Substitutions in an antibody Fv against a YgiT-type zinc finger protein

A lysine on a helix of the target, a bacterial YgiT-type zinc finger domain-containing protein, lay where the two antibody chains met, forming salt bridges with an aspartate from each.

Target: MTDQEQCAFCGNTHLTAKTTRYLHQAQGEMLIVEHVPCIECDFCGEQYFDVQVLKQIEADHQAINEHRKQPARFVKVAVDEFRAA

Starting Fv: VH: QVQLVESGGGVVRPGRSLRLSCAASGFTFSFRSMNWVRQAPGKGLEWVAYISADGGDTYYRDSVKGRFTISRDDSKNTLYLQMNSLRTEDTAVYYCARDGFYSPHFDIYLDGLGVWGLGTTVTVSS VL: DIVMTQSPLSLSVTPGEPASISCRSSQSVVSSSGNNYLDWYLQKPGHSPQLLIYLASKRFSGVPDRFSGSGSGTEYTLKISRVEAEDVGVYYCMQDEEFPFTFGQGTKLEIK

Predicted structure:
Amino acid sequence: MTDQEQCAFCGNTHLTAKTTRYLHQAQGEMLIVEHVPCIECDFCGEQYFDVQVLKQIEADHQAINEHRKQPARFVKVAVDEFRAA
Amino acid sequence: QVQLVESGGGVVRPGRSLRLSCAASGFTFSFRSMNWVRQAPGKGLEWVAYISADGGDTYYRDSVKGRFTISRDDSKNTLYLQMNSLRTEDTAVYYCARDGFYSPHFDIYLDGLGVWGLGTTVTVSS
Amino acid sequence: DIVMTQSPLSLSVTPGEPASISCRSSQSVVSSSGNNYLDWYLQKPGHSPQLLIYLASKRFSGVPDRFSGSGSGTEYTLKISRVEAEDVGVYYCMQDEEFPFTFGQGTKLEIK
């Protein structure tokens, strides 16, 4: 029997290939990776990534943190506190 | 509808070549990394080769490196394994398998080889 | 290469009883992000392998909840809480932390 590929979140069957900005966070460190390939559900917007792509991002982040690889650039990130009053 | 179907196996003498094909359907082939895994008669599973979704990264087990070439043709939704200089120890059933996926919102890794073909048999003997 | 060692290599179980299979890796299969890249597969007689468990403990789609995985680092366990006749086959662990991906030797499960 054949199975129909569906969005794991909403069940919709229309998925589109694209690239996206991916924020990788590990061990209190952040890395922004641009143009990461994914499949996106046309209905709910959920994004799916090849696991080997994500493993490469993990390895690249580790290499950057260990100074074996230079990132393309650095950006300043504003940090704010939530104000209840 | 997700399906992988291998073909191209056969009986050949040592030193000869074969090309295996894996026809994919029911998913977006061009965005998925793919693997070949083999199983010698009466033996366990053995990973053979990997190709990334864009085709730019390939990896091989040491015993086939330089002799086997994994490739893909996304316009035909087909994965290939070109096997040159075949040896008797290459005798096995060869499976193609699709690599896993991750969804950040679910925080779910769909790691592992979740979709396998039925296999094609390669016999290398004198 | 990471060597995966399974124990036992064969197992005979009365239907309805539990079963447990262990897998040891020659080095850690935990990524820098803390993911345990350890899978379990079942190959039923005459069939292709099928994925049961990924990331050491997560059940693949359609896998019954009597299957569970646990472990970390270099030691991992697959448990079947109540073995059924359809569970017969050969079980393999596999690491995909690093290339080359490597399987254990396999554990044959039979019904008594």
């Amino acid at each position: 029997m054949t199975d129909q590929e569906q969005c794991a979140f909403c069940g919709n069957t229309h998925l589109t290939a694209k690239t996206t900005r991916y924020l990788h966070q590990a061990q209190g460190e952040m890395l922004i990776v641009e143009h990461v390939p994914c499949i996106e559900c046309d209905f709910c917007g959920e994004q799916y990534f090849d696991v080997q792509v994500l493993k490469q991002i993990e390895a690249d982040h580790q290499a950057i943190n260990e100074h074996r690889k230079q990132p393309a650039r650095f950006v300043k990130v504003a940090v704010d506190e939530f104000r209840a009053a | 509808q997700v399906q992988l179907v291998e073909s191209g196996g056969g009986v050949v003498r040592p030193g000869r070549s074969l090309r295996l094909s894996c026809a994919a359907s029911g998913f977006t082939f061009s965005f998925r990394s793919m693997n070949w895994v083999r199983q010698a008669p009466g033996k366990g599973l053995e990973w053979v080769a990997y190709i990334s979704a864009d085709g730019g990264d390939t990896y091989y087990r040491d015993s086939v490196k330089g002799r086997f070439t994994i490739s893909r043709d996304d316009s035909k939704n087909t994965l290939y394994l070109q096997m040159n200089s075949l040896r008797t120890e290459d005798t096995a059933v060869y499976y193609c398998a699709r690599d896993g996926f991750y969804s950040p919102h679910f925080d779910i890794y769909l790691d592992g080889l979740g979709v396998w073909g039925l296999g094609t048999t390669v016999t290398v003997s004198s | 290469d990471i060597v995966m060692t399974q124990s036992p290599l064969s197992l005979s179980v009365t239907p309805g009883e539990p079963a447990s299979i262990s897998c040891r890796s020659s080095q850690s299969v935990v990524s820098s992000s803390g993911n345990n890249y350890l899978d379990w597969y079942l190959q039923k007689p005459g069939h292709s392998p099928q994925l049961l468990i990924y990331l050491a403990s997560k059940r693949f789609s359609g896998v019954p909840d009597r299957f569970s995985g646990s472990g970390s680092g270099t030691e991992y366990t697959l448990k079947i809480s109540r073995v059924e006749a359809e569970d017969v086959g050969v079980y393999y662990c596999m690491q995909d932390e690093e290339f080359p991906f490597t399987f254990g030797q396999g554990t044959k499960l039979e019904i008594k």

All structures and outcomes here came from computation, and none was checked by experiment. Each design was built on the incumbent, the best so far, and compared with it. Numbering is sequential along each chain, and antibody residues are labelled heavy or light.

1. The first design combined heavy R32Y, S33N and F101K. Heavy Arg32 had grazed target Glu5, heavy Ser33 had hydrogen-bonded to target Asp50, and heavy Phe101 had rested against target Ile39, Tyr48, Phe49 and Asp50. Introduced into this binder, the substitutions were a predicted setback for binding. No reliable complex emerged, but putting a charge into a largely hydrophobic patch was a plausible cause.

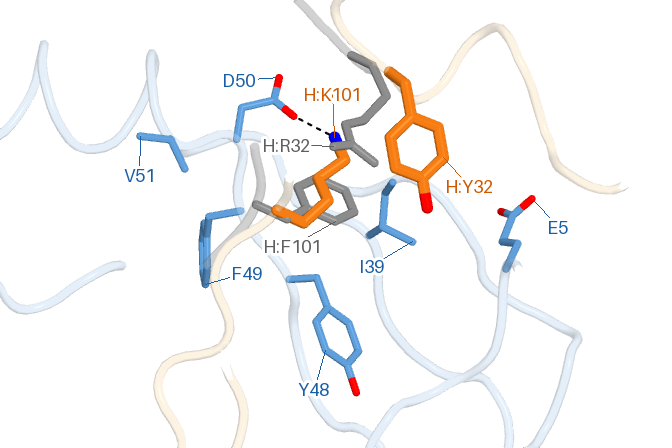
Heavy F101K and R32Y are shown with old side chains in gray, new ones in orange, and target residues including Glu5, Ile39 and Tyr48 in blue. The close-ups each come from a single predicted structure, whose polar contacts are dashed; the text follows the consensus of the predictions, so the two can differ.

2. Heavy F31L, Y102F and S103R came next. The phenylalanine had touched target Ile39, the tyrosine had met target Leu54 and paired backbones with Phe49, and the serine had hydrogen-bonded to target Glu46 beside Tyr48. The computed call was worse. The pose was uncertain, though arginine may have been too bulky for the serine's place.

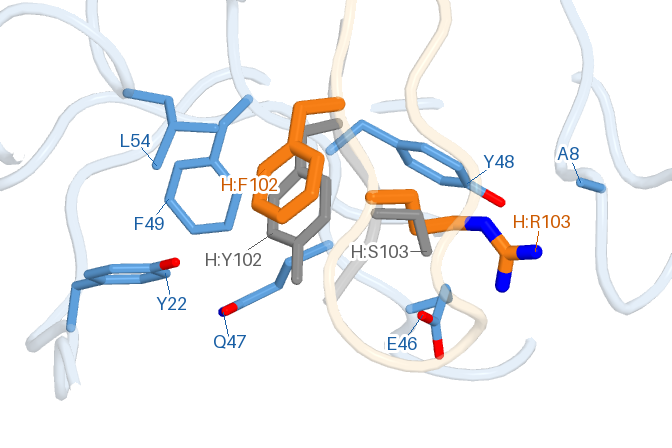
Heavy Y102F and S103R are shown near target Glu46, Tyr48, Phe49 and Leu54.

3. Heavy S33K replaced the partner of target Asp50, light Y37T a ring touching target Lys55 and hydrogen-bonding to Glu58, and light F101I a marginal neighbor of target Gln52. With the incumbent as the baseline, they lowered predicted affinity, so the starting Fv stayed. Without a trustworthy pose, threonine's shorter reach was only one possible reason.

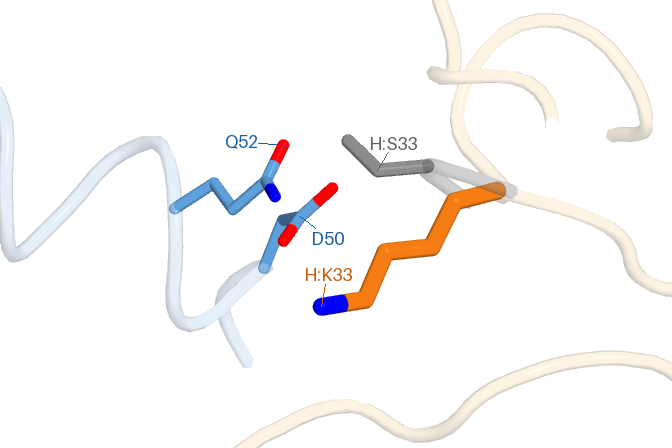
Heavy S33K is shown with target Asp50 and Gln52.

4. Heavy F27Y and Y102W enlarged a ring that skimmed target Glu5 and another that lay against target Leu54. On the matter of this pair, modelled binding improved, and both were carried forward. Heavy Tyr27 settled against target Glu5, while heavy Trp102 kept the backbone bond and covered target Tyr22, Phe49 and Leu54. Broader packing probably helped, though neither substitution was tested alone.

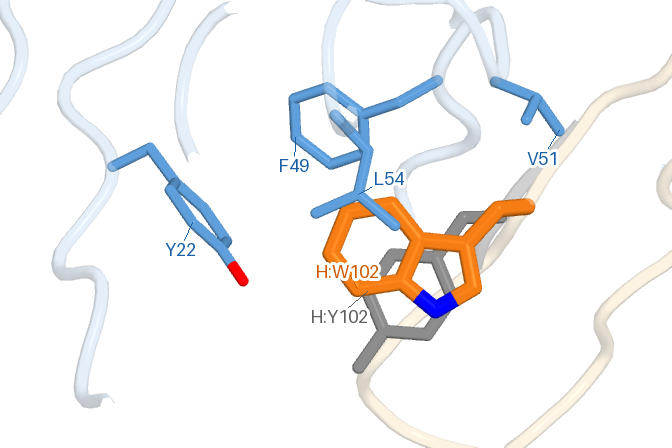
Heavy Y102W is shown with target Tyr22, Phe49 and Leu54.

5. Heavy W102Y removed that tryptophan, alongside light K58R, at a position without lasting target contact, and light E97L, at the fringe of target Lys55. Against this target the set had no clear predicted effect, and the incumbent remained. Heavy Tyr102 retained the backbone bond and its contact with target Leu54. Either tryptophan's extra packing mattered little, or the light substitutions offset its loss.

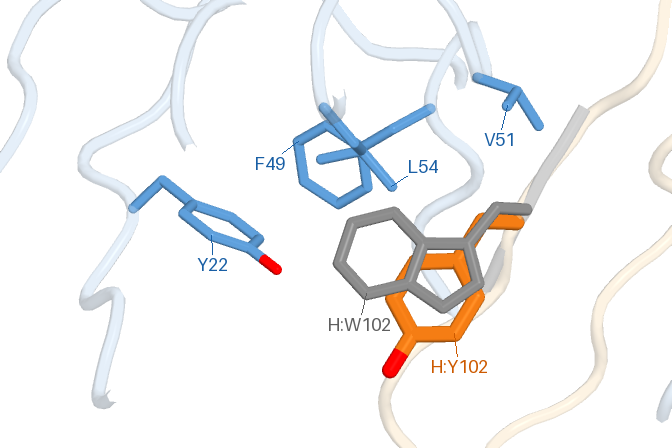
Heavy W102Y is shown with target Tyr22, Phe49 and Leu54.

6. This design joined heavy A53S and F106L with light E97L. The alanine had brushed target Asp50, the phenylalanine had leaned on target Phe9 and Glu46, and the glutamate had scarcely reached target Lys55. In this binder they were a predicted improvement, and all were kept. Heavy Ser53 hydrogen-bonded to target Asp50 as heavy Ser33 let go, heavy Leu106 added target Ala8 and Tyr48, and light Leu97 stayed peripheral. The new bonds and a snugger branched side chain were both plausible contributors.

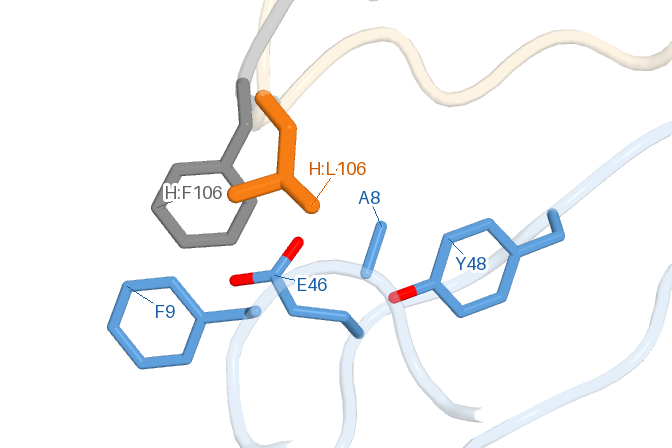
Heavy F106L is shown among target Ala8, Phe9, Glu46 and Tyr48.

7. Heavy Y27R and R32L accompanied light Y37R. Heavy Tyr27 had grazed target Asp3 and Glu5, heavy Arg32 had formed a salt bridge with that glutamate, and light Tyr37 had engaged target Lys55 and Glu58. Relative to the incumbent, computed affinity fell sharply. No dependable pose resulted, but removing the salt bridge and placing arginine near target Lys55 may both have hurt.

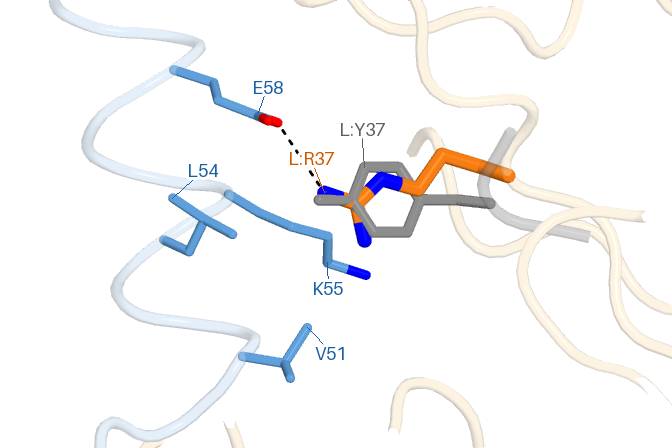
Light Y37R is shown with target Leu54, Lys55 and Glu58.

8. Heavy S53Y and H105K were combined with light S33N. The serines had hydrogen-bonded to target Asp50 and Glu58, respectively, and the histidine had touched target Glu46. As for predicted binding, it suffered badly. Heavy Tyr53 lay against target Pro37 and Asp50 without hydrogen bonds, heavy Lys105 hardly reached target Glu46, and light Asn33 bonded to target His24 and Glu58. Heavy Trp102 also lost packing, suggesting that added bulk had shifted the interface.

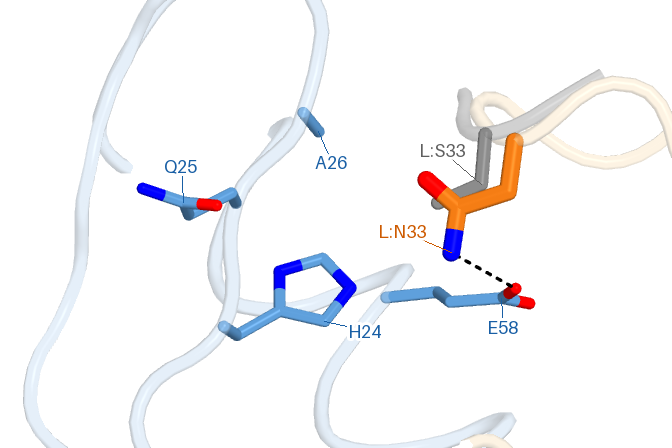
Light S33N is shown with target His24 and Glu58.

9. Heavy F31I replaced a ring lying on target Leu15 and Ile39, while light Y37R replaced the one beside target Lys55 and Glu58. For this target, the pair was predicted to be strongly unfavorable. Heavy Ile31 retained only target Ile39. Light Arg37 lost the bond to target Glu58 and brought its positive charge close to target Lys55, making repulsion a likely contributor.

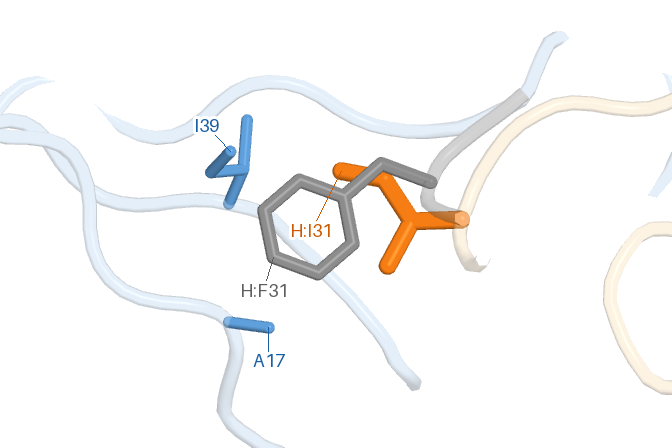
Heavy F31I is shown near target Ala17 and Ile39, with the old binder laid onto the new pose.

10. Light S32W was paired with light Y37L. The serine had touched target Gln62 and made backbone-mediated bonds with Gln27 and Glu58, while the tyrosine had held target Lys55 and Glu58. Introduced together, they improved modelled binding and gave a new incumbent. Light Trp32 spread across target Ala26, Gln27, Glu29, His61, Gln62 and Asn65, whereas light Leu37 kept only target Lys55. A flat indole can pack even against polar side chains, which probably outweighed the contacts lost around target Glu58.

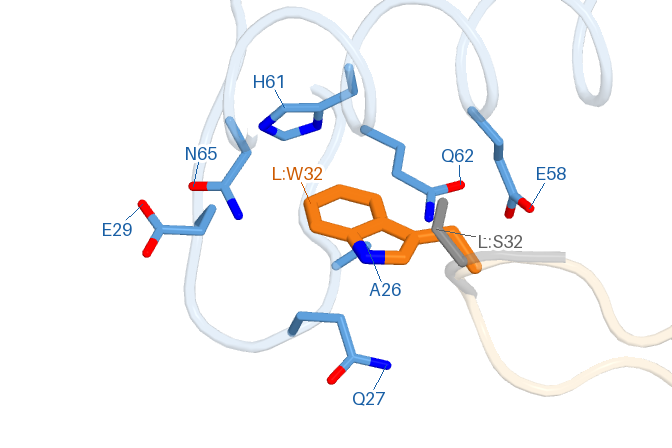
Light S32W is shown with target Ala26, Gln27, His61, Gln62 and Asn65.

11. Heavy G26E came with light W32H and F99K. The glycine had skimmed target Asp3, the tryptophan had covered the patch just described, and the phenylalanine had rested on target Gln52. The predicted verdict was worse. Heavy Glu26 found no steady partner, light His32 hydrogen-bonded to target Asn65 but lost Glu29, and light Lys99 only brushed target Gln52. Reduced aromatic packing was a reasonable explanation.

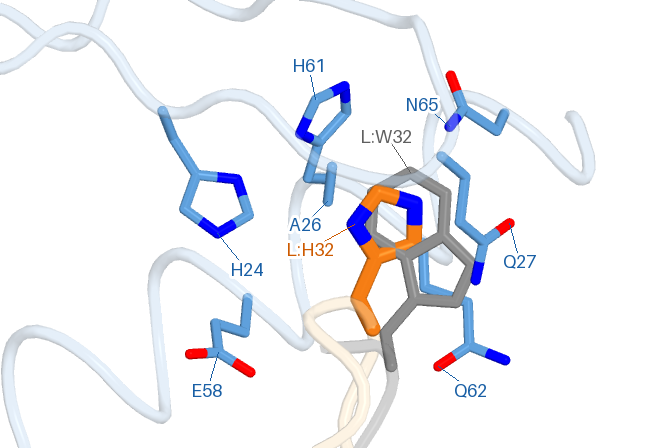
Light W32H is shown with target Gln27, His61, Gln62 and Asn65.

12. Heavy G26P and F101L were tried with light D96K. The glycine had bordered target Asp3, the phenylalanine had contacted target Met1 and Tyr48, and the aspartate had formed a salt bridge with target Lys55. Compared with the incumbent, expected affinity dropped steeply. Heavy Pro26 remained marginal, heavy Leu101 kept only target Tyr48, and light Lys96 preserved a backbone bond but lost the bridge. The charge reversal was the likeliest cause, though it was not isolated.

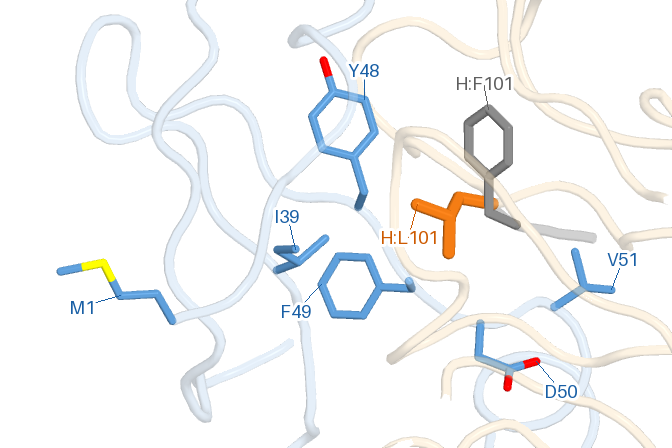
Heavy F101L is shown with target Met1, Ile39 and Tyr48.

13. Heavy Y27F altered a faint contact with target Asp3 and Glu5, and light W32S removed the indole spanning target Gln27 and His61. With these substitutions, predicted binding suffered. Heavy Phe27 merely grazed target Asp3, and light Ser32 touched only target Gln62. The much larger loss of contact pointed to the light substitution.

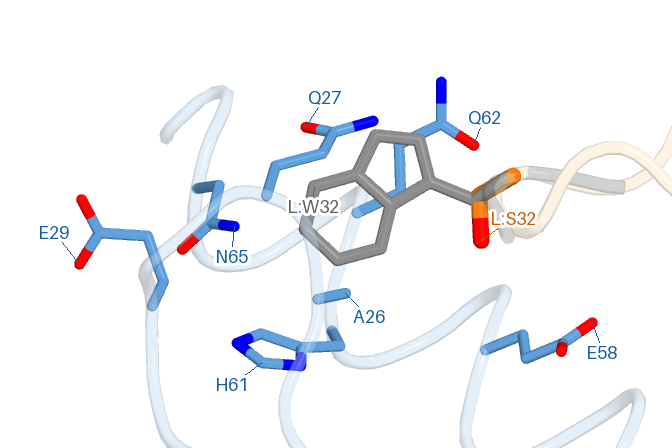
Light W32S is shown with target Gln27, His61 and Gln62.

14. Heavy Y27F was next combined with heavy Y109L and light L37Y. Heavy Tyr27 had been peripheral, heavy Tyr109 had covered target Val51 and Leu54, and light Leu37 had touched target Lys55. Against the target, the set was computed to be favorable, and it was kept. Heavy Phe27 made no lasting contact, heavy Leu109 held the same hydrophobic pair, and light Tyr37 and Asn35 regained hydrogen bonds to target Glu58. That rebuilt network may have supplied the gain.

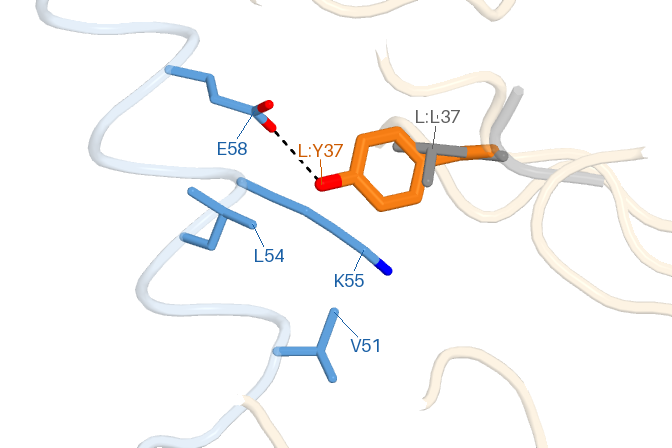
Light L37Y is shown with target Lys55 and Glu58.

15. Heavy S33T and light L97D changed residues that had scarcely reached target Asp50 and Lys55, respectively. Introduced into this binder, they were a large predicted setback and were not retained. Heavy Thr33 gained a hydrogen bond to target Asp50, and light Asp97 stayed marginal. These contacts did not explain the result.

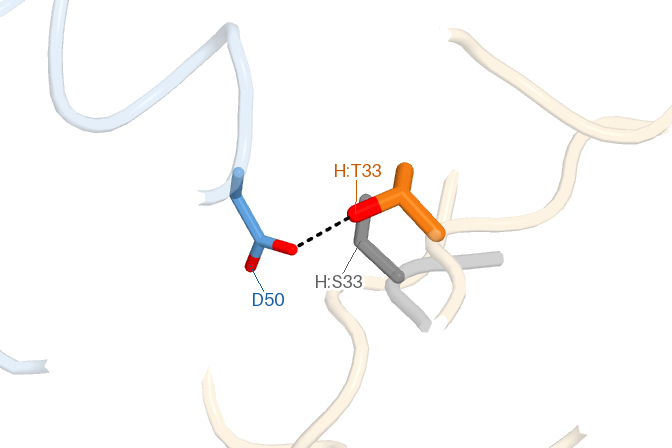
Heavy S33T is shown with target Asp50.

Design 14 was the best overall, with predicted binding far better than that of the starting Fv. It carried heavy A53S, Y102W, F106L and Y109L, together with light S32W and E97L.

Final Fv: VH: QVQLVESGGGVVRPGRSLRLSCAASGFTFSFRSMNWVRQAPGKGLEWVAYISSDGGDTYYRDSVKGRFTISRDDSKNTLYLQMNSLRTEDTAVYYCARDGFWSPHLDILLDGLGVWGLGTTVTVSS VL: DIVMTQSPLSLSVTPGEPASISCRSSQSVVSWSGNNYLDWYLQKPGHSPQLLIYLASKRFSGVPDRFSGSGSGTEYTLKISRVEAEDVGVYYCMQDLEFPFTFGQGTKLEIK

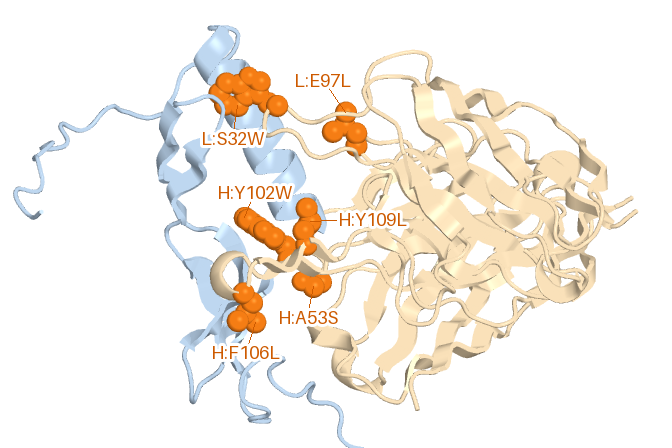
The whole final complex is shown with the target in pale blue, the binder in pale orange, and side chains that differ from the start as orange spheres.

On the heavy chain, the predictions favored hydrophobic coverage: Phe31 on target Leu15 and Ile39, Phe101 on target Tyr48, and tryptophan or perhaps tyrosine at position 102, pairing backbones with target Phe49. Leucine sufficed at heavy 106 and 109, while small hydrogen-bonding serines suited heavy 53 and 103.

On the light chain, they favored a broad aromatic at position 32, and Tyr37 with its small polar neighbors around target Glu58. Target Lys55 was best met by the acidic light Asp96 and heavy Asp111. They disfavored designs with positive charge at light 37 or 96, lysine or leucine at heavy 101, bulk at heavy 53 or 103, or any tested replacement of heavy Ser33. Because substitutions always came in groups, each of these preferences remained an inference.